# Mutating a minibinder against phospholipase D

The target is phospholipase D from a Betaproteobacteria bacterium.

Target sequence: MFCRGDGAKAVKSFAPLLLALVLSHAAAAEDPAVHRYAASGSIEIAFTPGERIDRLIIAAIDGARSEVLVQAYSFTDHAIARSLVRARHRGVTVRVVADKEQARTLPQNVLPELMAGAVDVWLDGNFQAAHNKVIVIDADSPHATTITGSYNFTVAAQRGNAENIIMLRDNAPVARAYRDNWERLRAGAVVWSAEAIR

Starting binder sequence: SVIEFLKENYKTEDSDIYVIKDQGEPSAVIVNDELYYWDDDKEELIEIPLDLSEVEEILELAEENGYKETEEDGIKILDNKEQ

In silico complex, binder last:
Amino acid sequence: MFCRGDGAKAVKSFAPLLLALVLSHAAAAEDPAVHRYAASGSIEIAFTPGERIDRLIIAAIDGARSEVLVQAYSFTDHAIARSLVRARHRGVTVRVVADKEQARTLPQNVLPELMAGAVDVWLDGNFQAAHNKVIVIDADSPHATTITGSYNFTVAAQRGNAENIIMLRDNAPVARAYRDNWERLRAGAVVWSAEAIR
Amino acid sequence: SVIEFLKENYKTEDSDIYVIKDQGEPSAVIVNDELYYWDDDKEELIEIPLDLSEVEEILELAEENGYKETEEDGIKILDNKEQ
């Protein structure tokens, strides 16, 4: 009639296990690298072949009110470049980071046209490829827009390839996160010049 | 097509005309040292205002980077697509 000692033993055993589980969960949560945000605003998607991603990009840039930031790998689509120049002429801040090797090897690249239109351009030669295809529009506005996907800013992407974009509208926290990464890469890039492209 | 447009609107024997392609797709046109892009929706050339030395550099860079030159009806075609 004396089964009373086991209760204290069981209580002690459960307390250490609960603490260990909490510590194990906290240790796993110390891994960095996830930028997590609530789903907010709206999402547009488009695909090639068949859909006019070039027109969607141009329309988004034409709607910019304060700032357009671009990360480009290959950039040979002059209609998209012209929309950036139009934004600059409206008084919008327009800043582009482009891959150095692509700029060096694609004679029809748009970078001279952008410079002639007073768009600010940097060359990123720090990686095997500066391979982002990102546009950030009005990141400090409630209407902030982020465009990303596989679509290089080229005629080939529109007419010759299978590509995708996602456009995240009205999600300023996501747009600011992309702008922060844009600035991180811009800070290591070189201002465009004929000498820098050599 | 941009080739048909160029033949219809220019005397190709009297003009120095290049079509620069990206992977087989027309992306830029040079007519007598002036740079354009082809607007397929409007079926017209849109001028890209660069100075002469910048336009001449385009042709130099194409040669340096292994663009293949072919010719169609007096129009020179520069393409980076592998044959």
């Amino acid at each position: 009639m004396f089964c009373r000692g086991d209760g204290a033993k069981a209580v002690k055993s459960f307390a250490p296990l609960l603490l260990a589980l909490v510590l194990s969960h906290a240790a796993a949560a110390e891994d960095p690298a996830v930028h997590r945000y609530a789903a907010s605003g709206s999402i547009e998607i488009a695909f090639t072949p068949g859909e006019r991603i070039d027109r969607l990009i141009i329309a988004a840039i034409d709607g910019a009110r304060s700032e357009v930031l671009v990360q480009a790998y290959s950039f040979t689509d002059h209609a998209i470049a012209r929309s950036l120049v139009r934004a600059r002429h409206r008084g919008v801040t327009v800043r582009v980071v482009a891959d150095k090797e692509q700029a060096r090897t694609l004679p029809q690249n748009v970078l001279p046209e952008l410079m002639a239109g007073a768009v600010d351009v940097w060359l990123d030669g720090n990686f095997q490829a500066a391979h982002n295809k990102v546009i950030v529009i009005d990141a400090d506005s409630p209407h902030a827009t982020t465009i990303t996907g596989s679509y290089n800013f080229t005629v080939a992407a529109q007419r010759g390839n299978a590509e995708n974009i996602i456009m995240l509208r009205d999600n300023a926290p996501v747009a600011r996160a992309y702008r922060d990464n844009w600035e991180r890469l811009r800070a290591g890039a070189v201002v465009w010049s004929a000498e820098a492209i050599r | 097509s941009v080739i048909e447009f160029l033949k219809e609107n220019y005397k190709t024997e009297d003009s120095d005309i290049y079509v620069i392609k990206d992977q087989g797709e027309p992306s830029a046109v040079i007519v007598n040292d002036e740079l354009y892009y082809w607007d397929d929706d409007k079926e017209e050339l849109i001028e890209i205002p660069l100075d002469l030395s910048e336009v001449e550099e385009i042709l130099e860079l194409a040669e340096e980077n292994g663009y293949k030159e072919t010719e169609e009806d007096g129009i020179k075609i520069l393409d980076n697509k592998e044959q």

Nothing here is measured in a lab: every structure and every outcome is a computer prediction.

## The binder's second strand and second helix

Round 1. What does E25Y/E54I do? The binder's Glu25, on strand 2, rests against target Val155 and Arg159, while its Glu54, on helix 2, only grazes target Pro112.

Result: Predicted binding is improved, and this variant becomes the parent sequence. Tyr25 lies against target Ala156, Arg159 and Gly160, and Ile54 settles onto target Pro112. Both probably cover nonpolar surface better than glutamate does, though their shares cannot be separated.

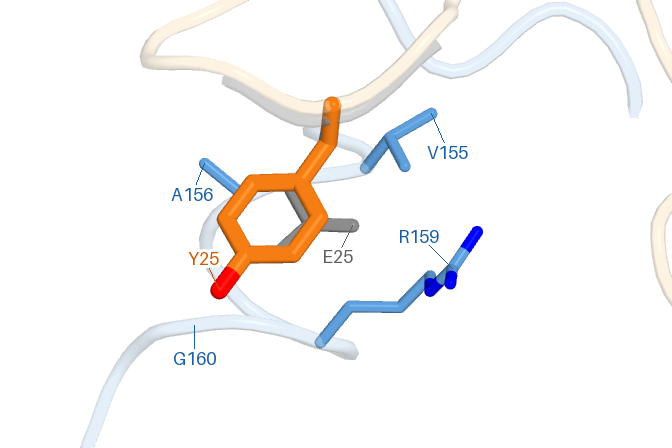
E25Y beside target Val155, Ala156, Arg159 and Gly160, with the old side chain gray, the new one orange and target residues blue. In every panel, a dashed line is a polar contact in that particular model; only those that persist from model to model count as bonds in the text.

Round 2. How does E47V/Y67H fare? Glu47, on strand 4, hardly reaches target Arg82. The binder's loop residue Tyr67 leans on target Pro107 and hydrogen-bonds to target Gln108.

Result: The modelled interaction gets much weaker, so the pair is dropped. His67 keeps only the proline contact, and Val47 has no lasting partner. A smaller, more polar ring may cover the proline poorly, but E47V could also contribute.

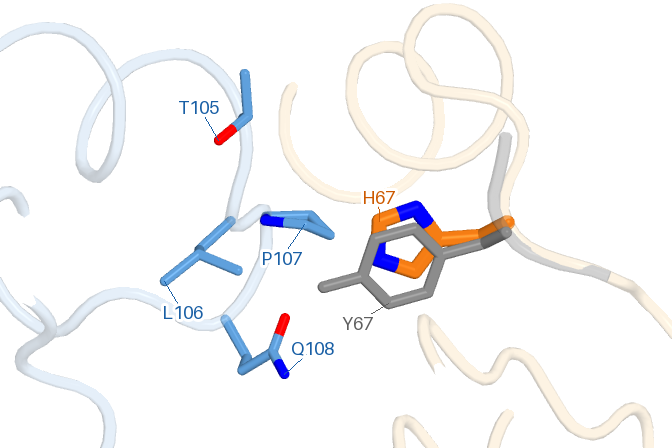
Y67H beside target Thr105, Leu106, Pro107 and Gln108.

Round 3. What follows from N65L? Asn65, on helix 2, touches target Thr105 and hydrogen-bonds to the backbone of target Arg104.

Result: Predicted affinity increases, and the mutation is kept. Leu65 gives up the hydrogen bond but contacts both Thr105 and Pro107 of the target. Binder Ala62 loses its contact with that proline, while binder Tyr67 gains a bond to the target's Thr105 backbone. Nonpolar packing seems worth more here than the original polar link.

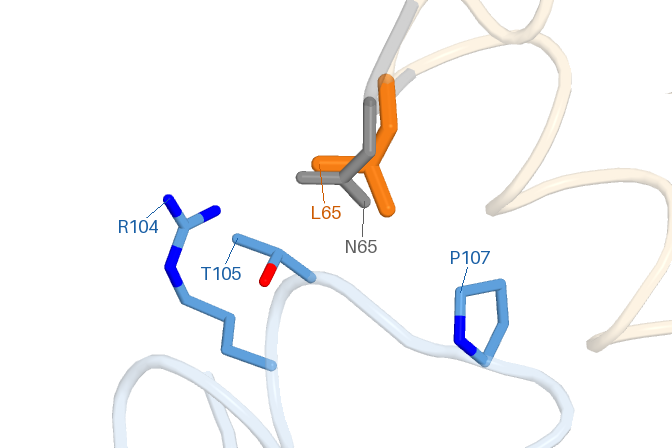
N65L with target Arg104, Thr105 and Pro107.

Round 4. What is the effect of E57L? Glu57, also on helix 2, has no consistent contact with the target.

Result: Predicted binding is essentially unchanged, and the parent sequence stays. Leu57 reaches Arg198 at the very end of the target chain, which may be too mobile to offer much grip.

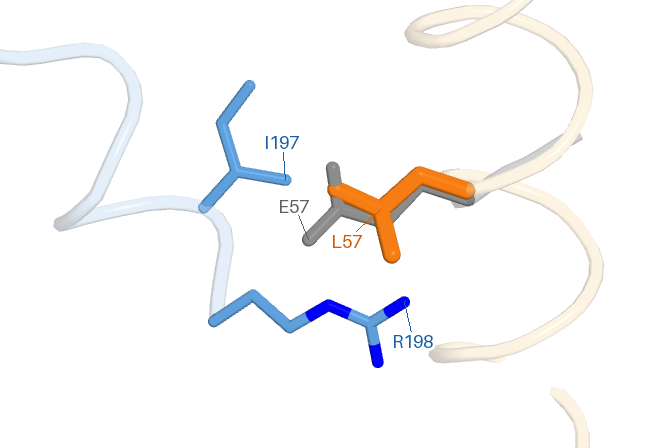
E57L near target Ile197 and Arg198.

## The binder's sheet and loops

Round 5. What happens with D22L/D40N? Asp22, on strand 1, touches and hydrogen-bonds to target Thr76. Asp40, in a binder loop, forms a salt bridge with target Arg159.

Result: The variant underperforms badly in silico and is discarded. It cannot be placed reliably on the target, so its contacts are unknown. Removing a hydrogen bond and a charge pair together is a plausible cause.

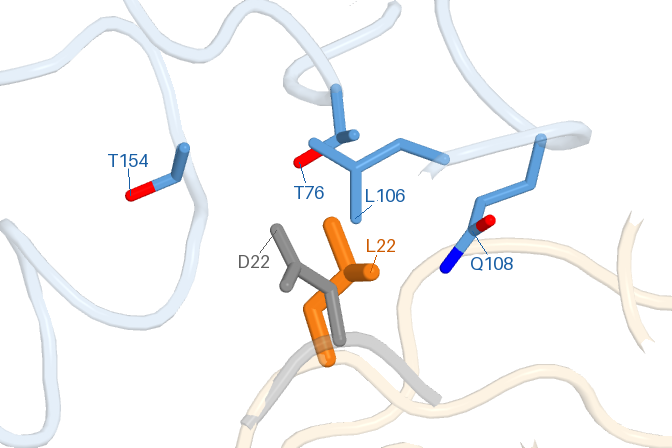
D22L, with the variant laid onto the parent's pose, near target Thr76, Leu106, Gln108 and Thr154.

Round 6. How does the binder respond to Q23E? Its loop residue Gln23 just brushes target Ala156.

Result: Predicted affinity holds about level, and the mutation is not adopted. Glu23 is equally peripheral. Binder Ser27 loses its hydrogen bond to target Gln108, which suggests that this bond is dispensable.

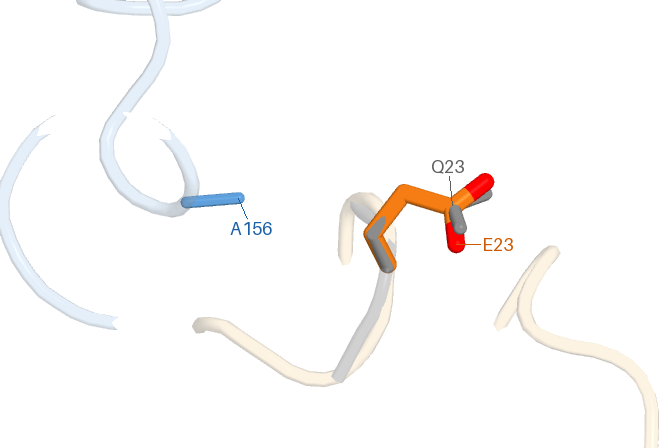
Q23E next to target Ala156.

Round 7. What comes of I48F? Ile48, in a binder loop, nestles against target His78 and Glu113.

Result: Predicted binding is sharply reduced, so Ile48 stays. Phe48 keeps target Glu113 but loses His78, binder Tyr37 parts from target Ala79, and binder Asp41 ends up near the like-charged target Asp54. The ring probably fits this site poorly and shifts the wider interface.

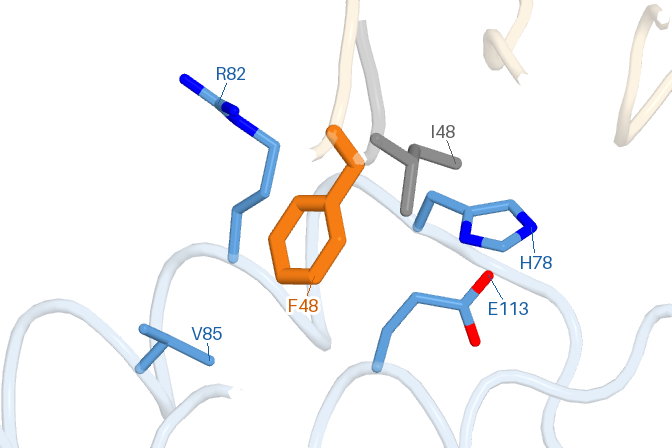
I48F among target His78, Arg82, Val85 and Glu113.

Round 8. Where does I20T/K21Q/I46Q/L50D lead? On strand 1, Ile20 contacts target Gln108 and Lys21 bonds to it through the backbone. Ile46, on strand 4, skims target Arg82, and the binder's loop residue Leu50 sits on target Pro112.

Result: Predicted affinity decreases, and the set is rejected. Thr20 and Gln21 preserve their contacts, but Gln46 and Asp50 make no stable ones. Losing the hydrophobic cover on target Pro112 is a likely cost, although it is not tested alone.

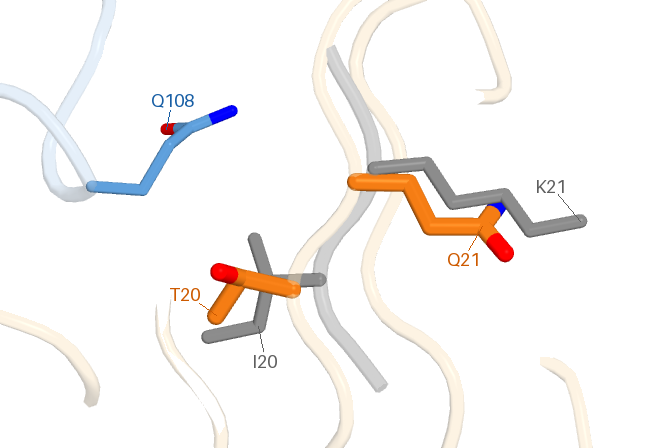
I20T/K21Q beside target Gln108.

## Around the target's Pro107 and Pro112

Round 9. What does D41E/E47N/L61F/A62N do? The binder's loop residue Asp41 pairs with target Arg52 and Arg55, and its Glu47 grazes target Arg82. On helix 2, Leu61 presses on target Pro107, which Ala62 scarcely reaches.

Result: The modelled interaction gets far weaker, and the parent sequence stands. Glu41 pairs only with target Arg55, and Asn47 remains marginal. Phe61 and Asn62 both contact target Pro107, with Phe61 also meeting Arg104, but binder Leu50 leaves target Pro112. The lost salt bridge and packing may outweigh these additions.

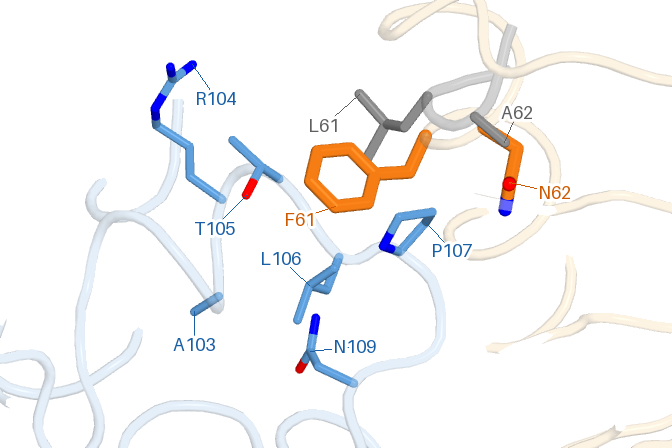
L61F/A62N with target Arg104, Pro107 and their neighbors.

Round 10. How does D33G/D51P/E56K/Y67F compare? The binder's Asp33 and Asp51, in loops, and Glu56, on helix 2, have no regular target partners. Its Tyr67 lies against target Pro107 and Gln108, hydrogen-bonding to Gln108 and the Thr105 backbone.

Result: There is no clear change in predicted binding, and none of the four is kept. The first three positions stay out of contact, while Phe67 retains the packing without the hydrogen bonds. Set beside round 2, this suggests that a hydrophobic ring matters more than the hydroxyl.

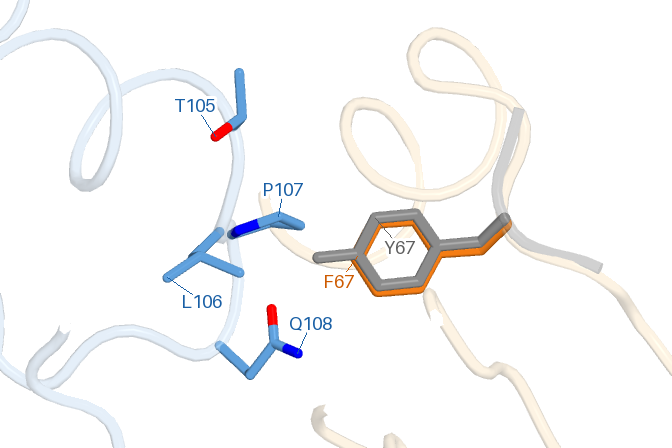
Y67F against target Thr105, Leu106, Pro107 and Gln108.

Round 11. What about D40L/I48L/L50W/N80W, all in binder loops? Asp40 pairs with target Arg159, Ile48 contacts target His78 and Glu113, Leu50 covers target Pro112, and Asn80 lightly brushes target Leu106 and Gln108.

Result: Predicted affinity decreases steeply, and the variant is set aside. Leu40 still touches the arginine but cannot form a salt bridge. Leu48 nearly lets go of its partners, Trp50 moves onto them, and Trp80 meets target Leu106 and Pro107. Added bulk apparently fails to replace the charge pair and the original fit.

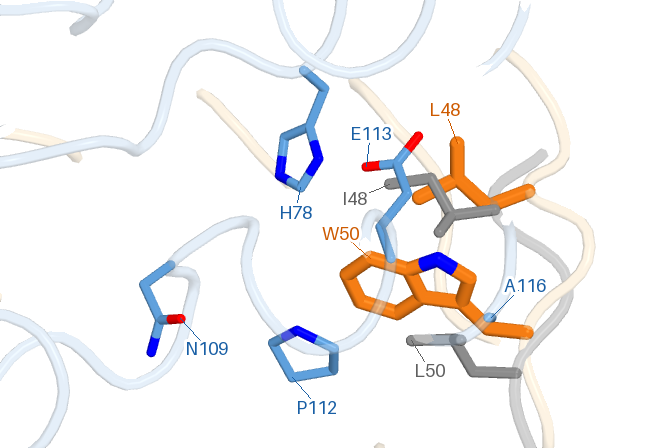
I48L/L50W near target His78, Asn109, Pro112, Glu113 and Ala116.

## Around the target's Thr76, Gln108 and Arg159

Round 12. What happens with K21H/P26E/L61K/L78Y? Lys21 has a backbone hydrogen bond to target Gln108, and Pro26, on strand 2, skims target Val155. Leu61 rests on target Pro107, while the binder's Leu78, on strand 6, makes no persistent contact.

Result: This variant outperforms the parent sequence in silico and replaces it. Glu26 forms a salt bridge with target Arg159, and binder Ser27 now bonds to the backbone of target Thr76. His21 keeps its backbone bond, Tyr78 stays out of contact, and Lys61 still touches the proline despite the nearby positive charge of target Arg104. The salt bridge is the likeliest contributor, but it is not isolated.

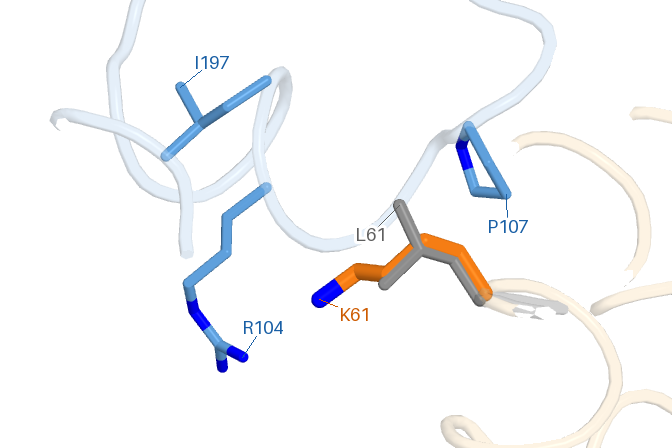
L61K with target Arg104, Pro107 and Ile197.

Round 13. What is the effect of D22V/I58V? Asp22 hydrogen-bonds to target Thr76, and Ile58, on helix 2, leans on target Pro107.

Result: Predicted binding is reduced, and neither mutation is retained. Each valine touches its predecessor's partner as well as target Gln108, but the Val22 side chain cannot hydrogen-bond. That loss may explain the decline, though the smaller residue at 58 could share the blame.

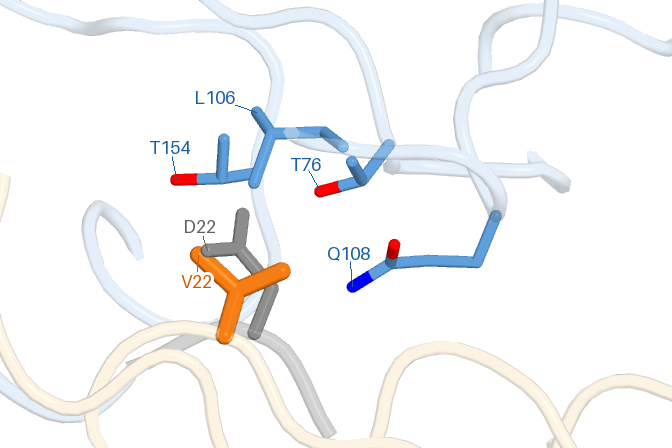
D22V near target Thr76, Leu106, Gln108 and Thr154.

Round 14. How does I20F/E26I/A62R/N80H fare? Ile20 contacts target Gln108, and Glu26 pairs with target Arg159. Ala62 grazes target Pro107, as Asn80 does target Leu106 and Gln108.

Result: The modelled interaction gets weaker, leaving the parent sequence in place. Phe20 and Arg62 make much the same contacts as before, and His80 settles on target Leu106. Ile26 loses the salt bridge, and binder Tyr25 loses a hydrogen bond to the backbone of target Arg159. A looser hold on that arginine is the probable cause.

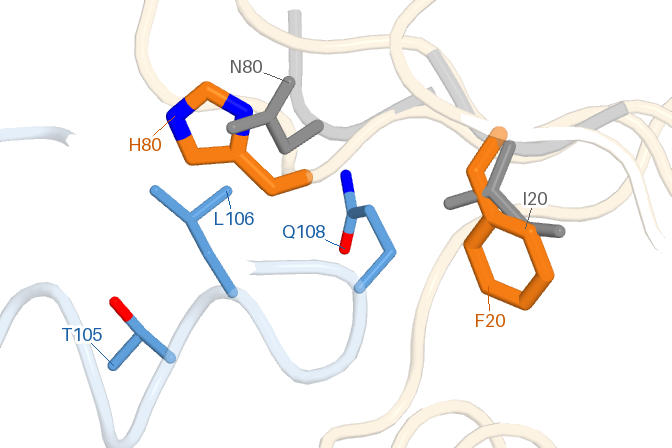
I20F/N80H beside target Thr105, Leu106 and Gln108.

Round 15. What follows from S27M/D39E? Ser27, on strand 2, bonds to the backbone of target Thr76 and touches target Gln108. Asp39, on binder strand 3, has no lasting target contact.

Result: Predicted binding is greatly reduced, and the pair is dropped. Met27 lies against target Thr76 and Val155 without the hydrogen bond, binder Glu26 loses its salt bridge, and Glu39 stays unengaged. Methionine may be too large for this spot.

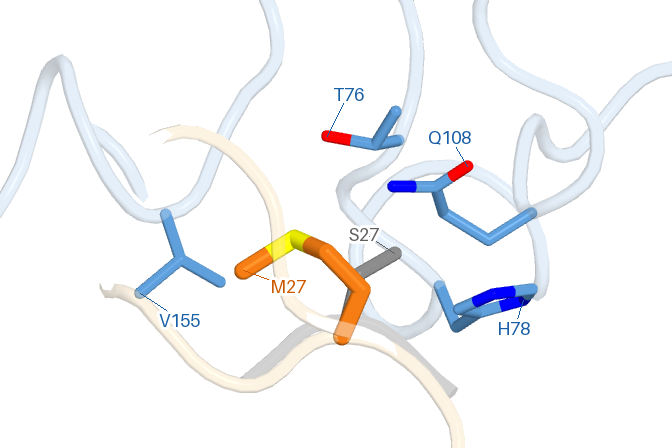
S27M among target Thr76, His78, Gln108 and Val155.

Round 16. What does D22A/Q23T do? Asp22 touches and bonds to target Thr76, while Gln23 hardly reaches target Ala156.

Result: The variant underperforms in silico and is not kept. Ala22 makes only glancing contacts, and Thr23 remains peripheral. As with valine, the missing hydrogen bond to target Thr76 is a reasonable explanation.

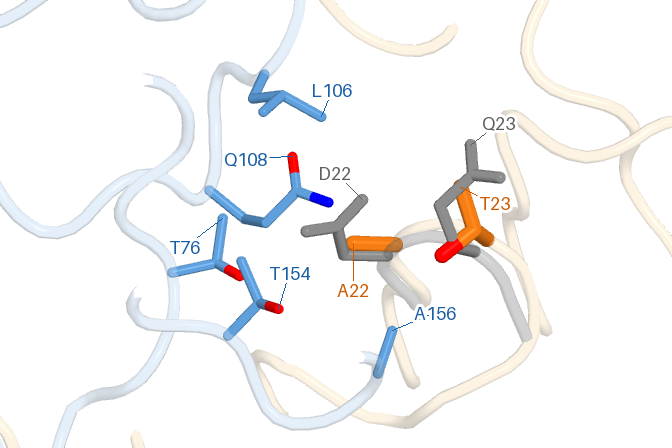
D22A/Q23T near target Thr76, Leu106, Gln108, Thr154 and Ala156.

## The whole interface

The best design comes from round 12 and carries K21H/E25Y/P26E/E54I/L61K/N65L/L78Y. Its predicted binding is far stronger than that of the starting binder, and its interface is modelled with confidence.

Final binder sequence: SVIEFLKENYKTEDSDIYVIHDQGYESAVIVNDELYYWDDDKEELIEIPLDLSIVEEILEKAEELGYKETEEDGIKIYDNKEQ

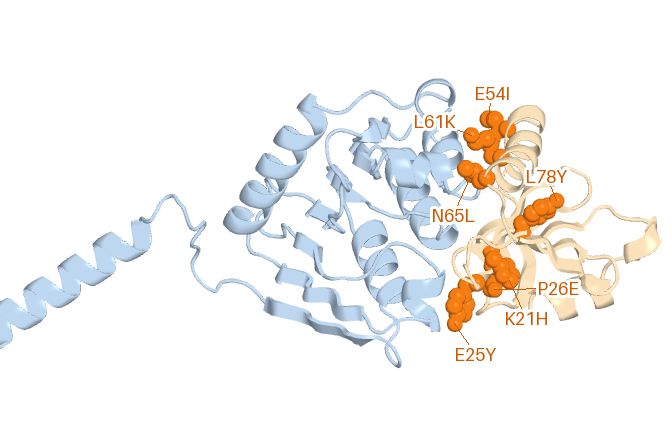
The final complex, with the target pale blue, the binder pale orange and side chains that differ from the start as orange spheres.

What does this target want from a binder?

The predictions favor nonpolar cover for the target's Pro107 and Pro112. Binder Ile58, Leu65 and a tyrosine or phenylalanine at 67 serve the first, and binder Leu50 and Ile54 the second. Of the gains, only N65L is shown on its own. Around target His78, the favored arrangement uses binder Tyr37 and Ile48.

They also favor acidic side chains facing the target's arginines: binder Glu26 and Asp40 for Arg159, with binder Tyr25 packed alongside, and binder Asp41 for Arg52 and Arg55. Target Thr76 appears to prefer small hydrogen-bonding partners, the binder's Asp22 and Ser27.

The clearest thing to avoid is phenylalanine at binder position 48. Judging from combined mutations, the predictions also disfavor nonpolar residues at 22, bulk at 27, aspartate at 50, histidine at 67 and the loss of any of these salt bridges.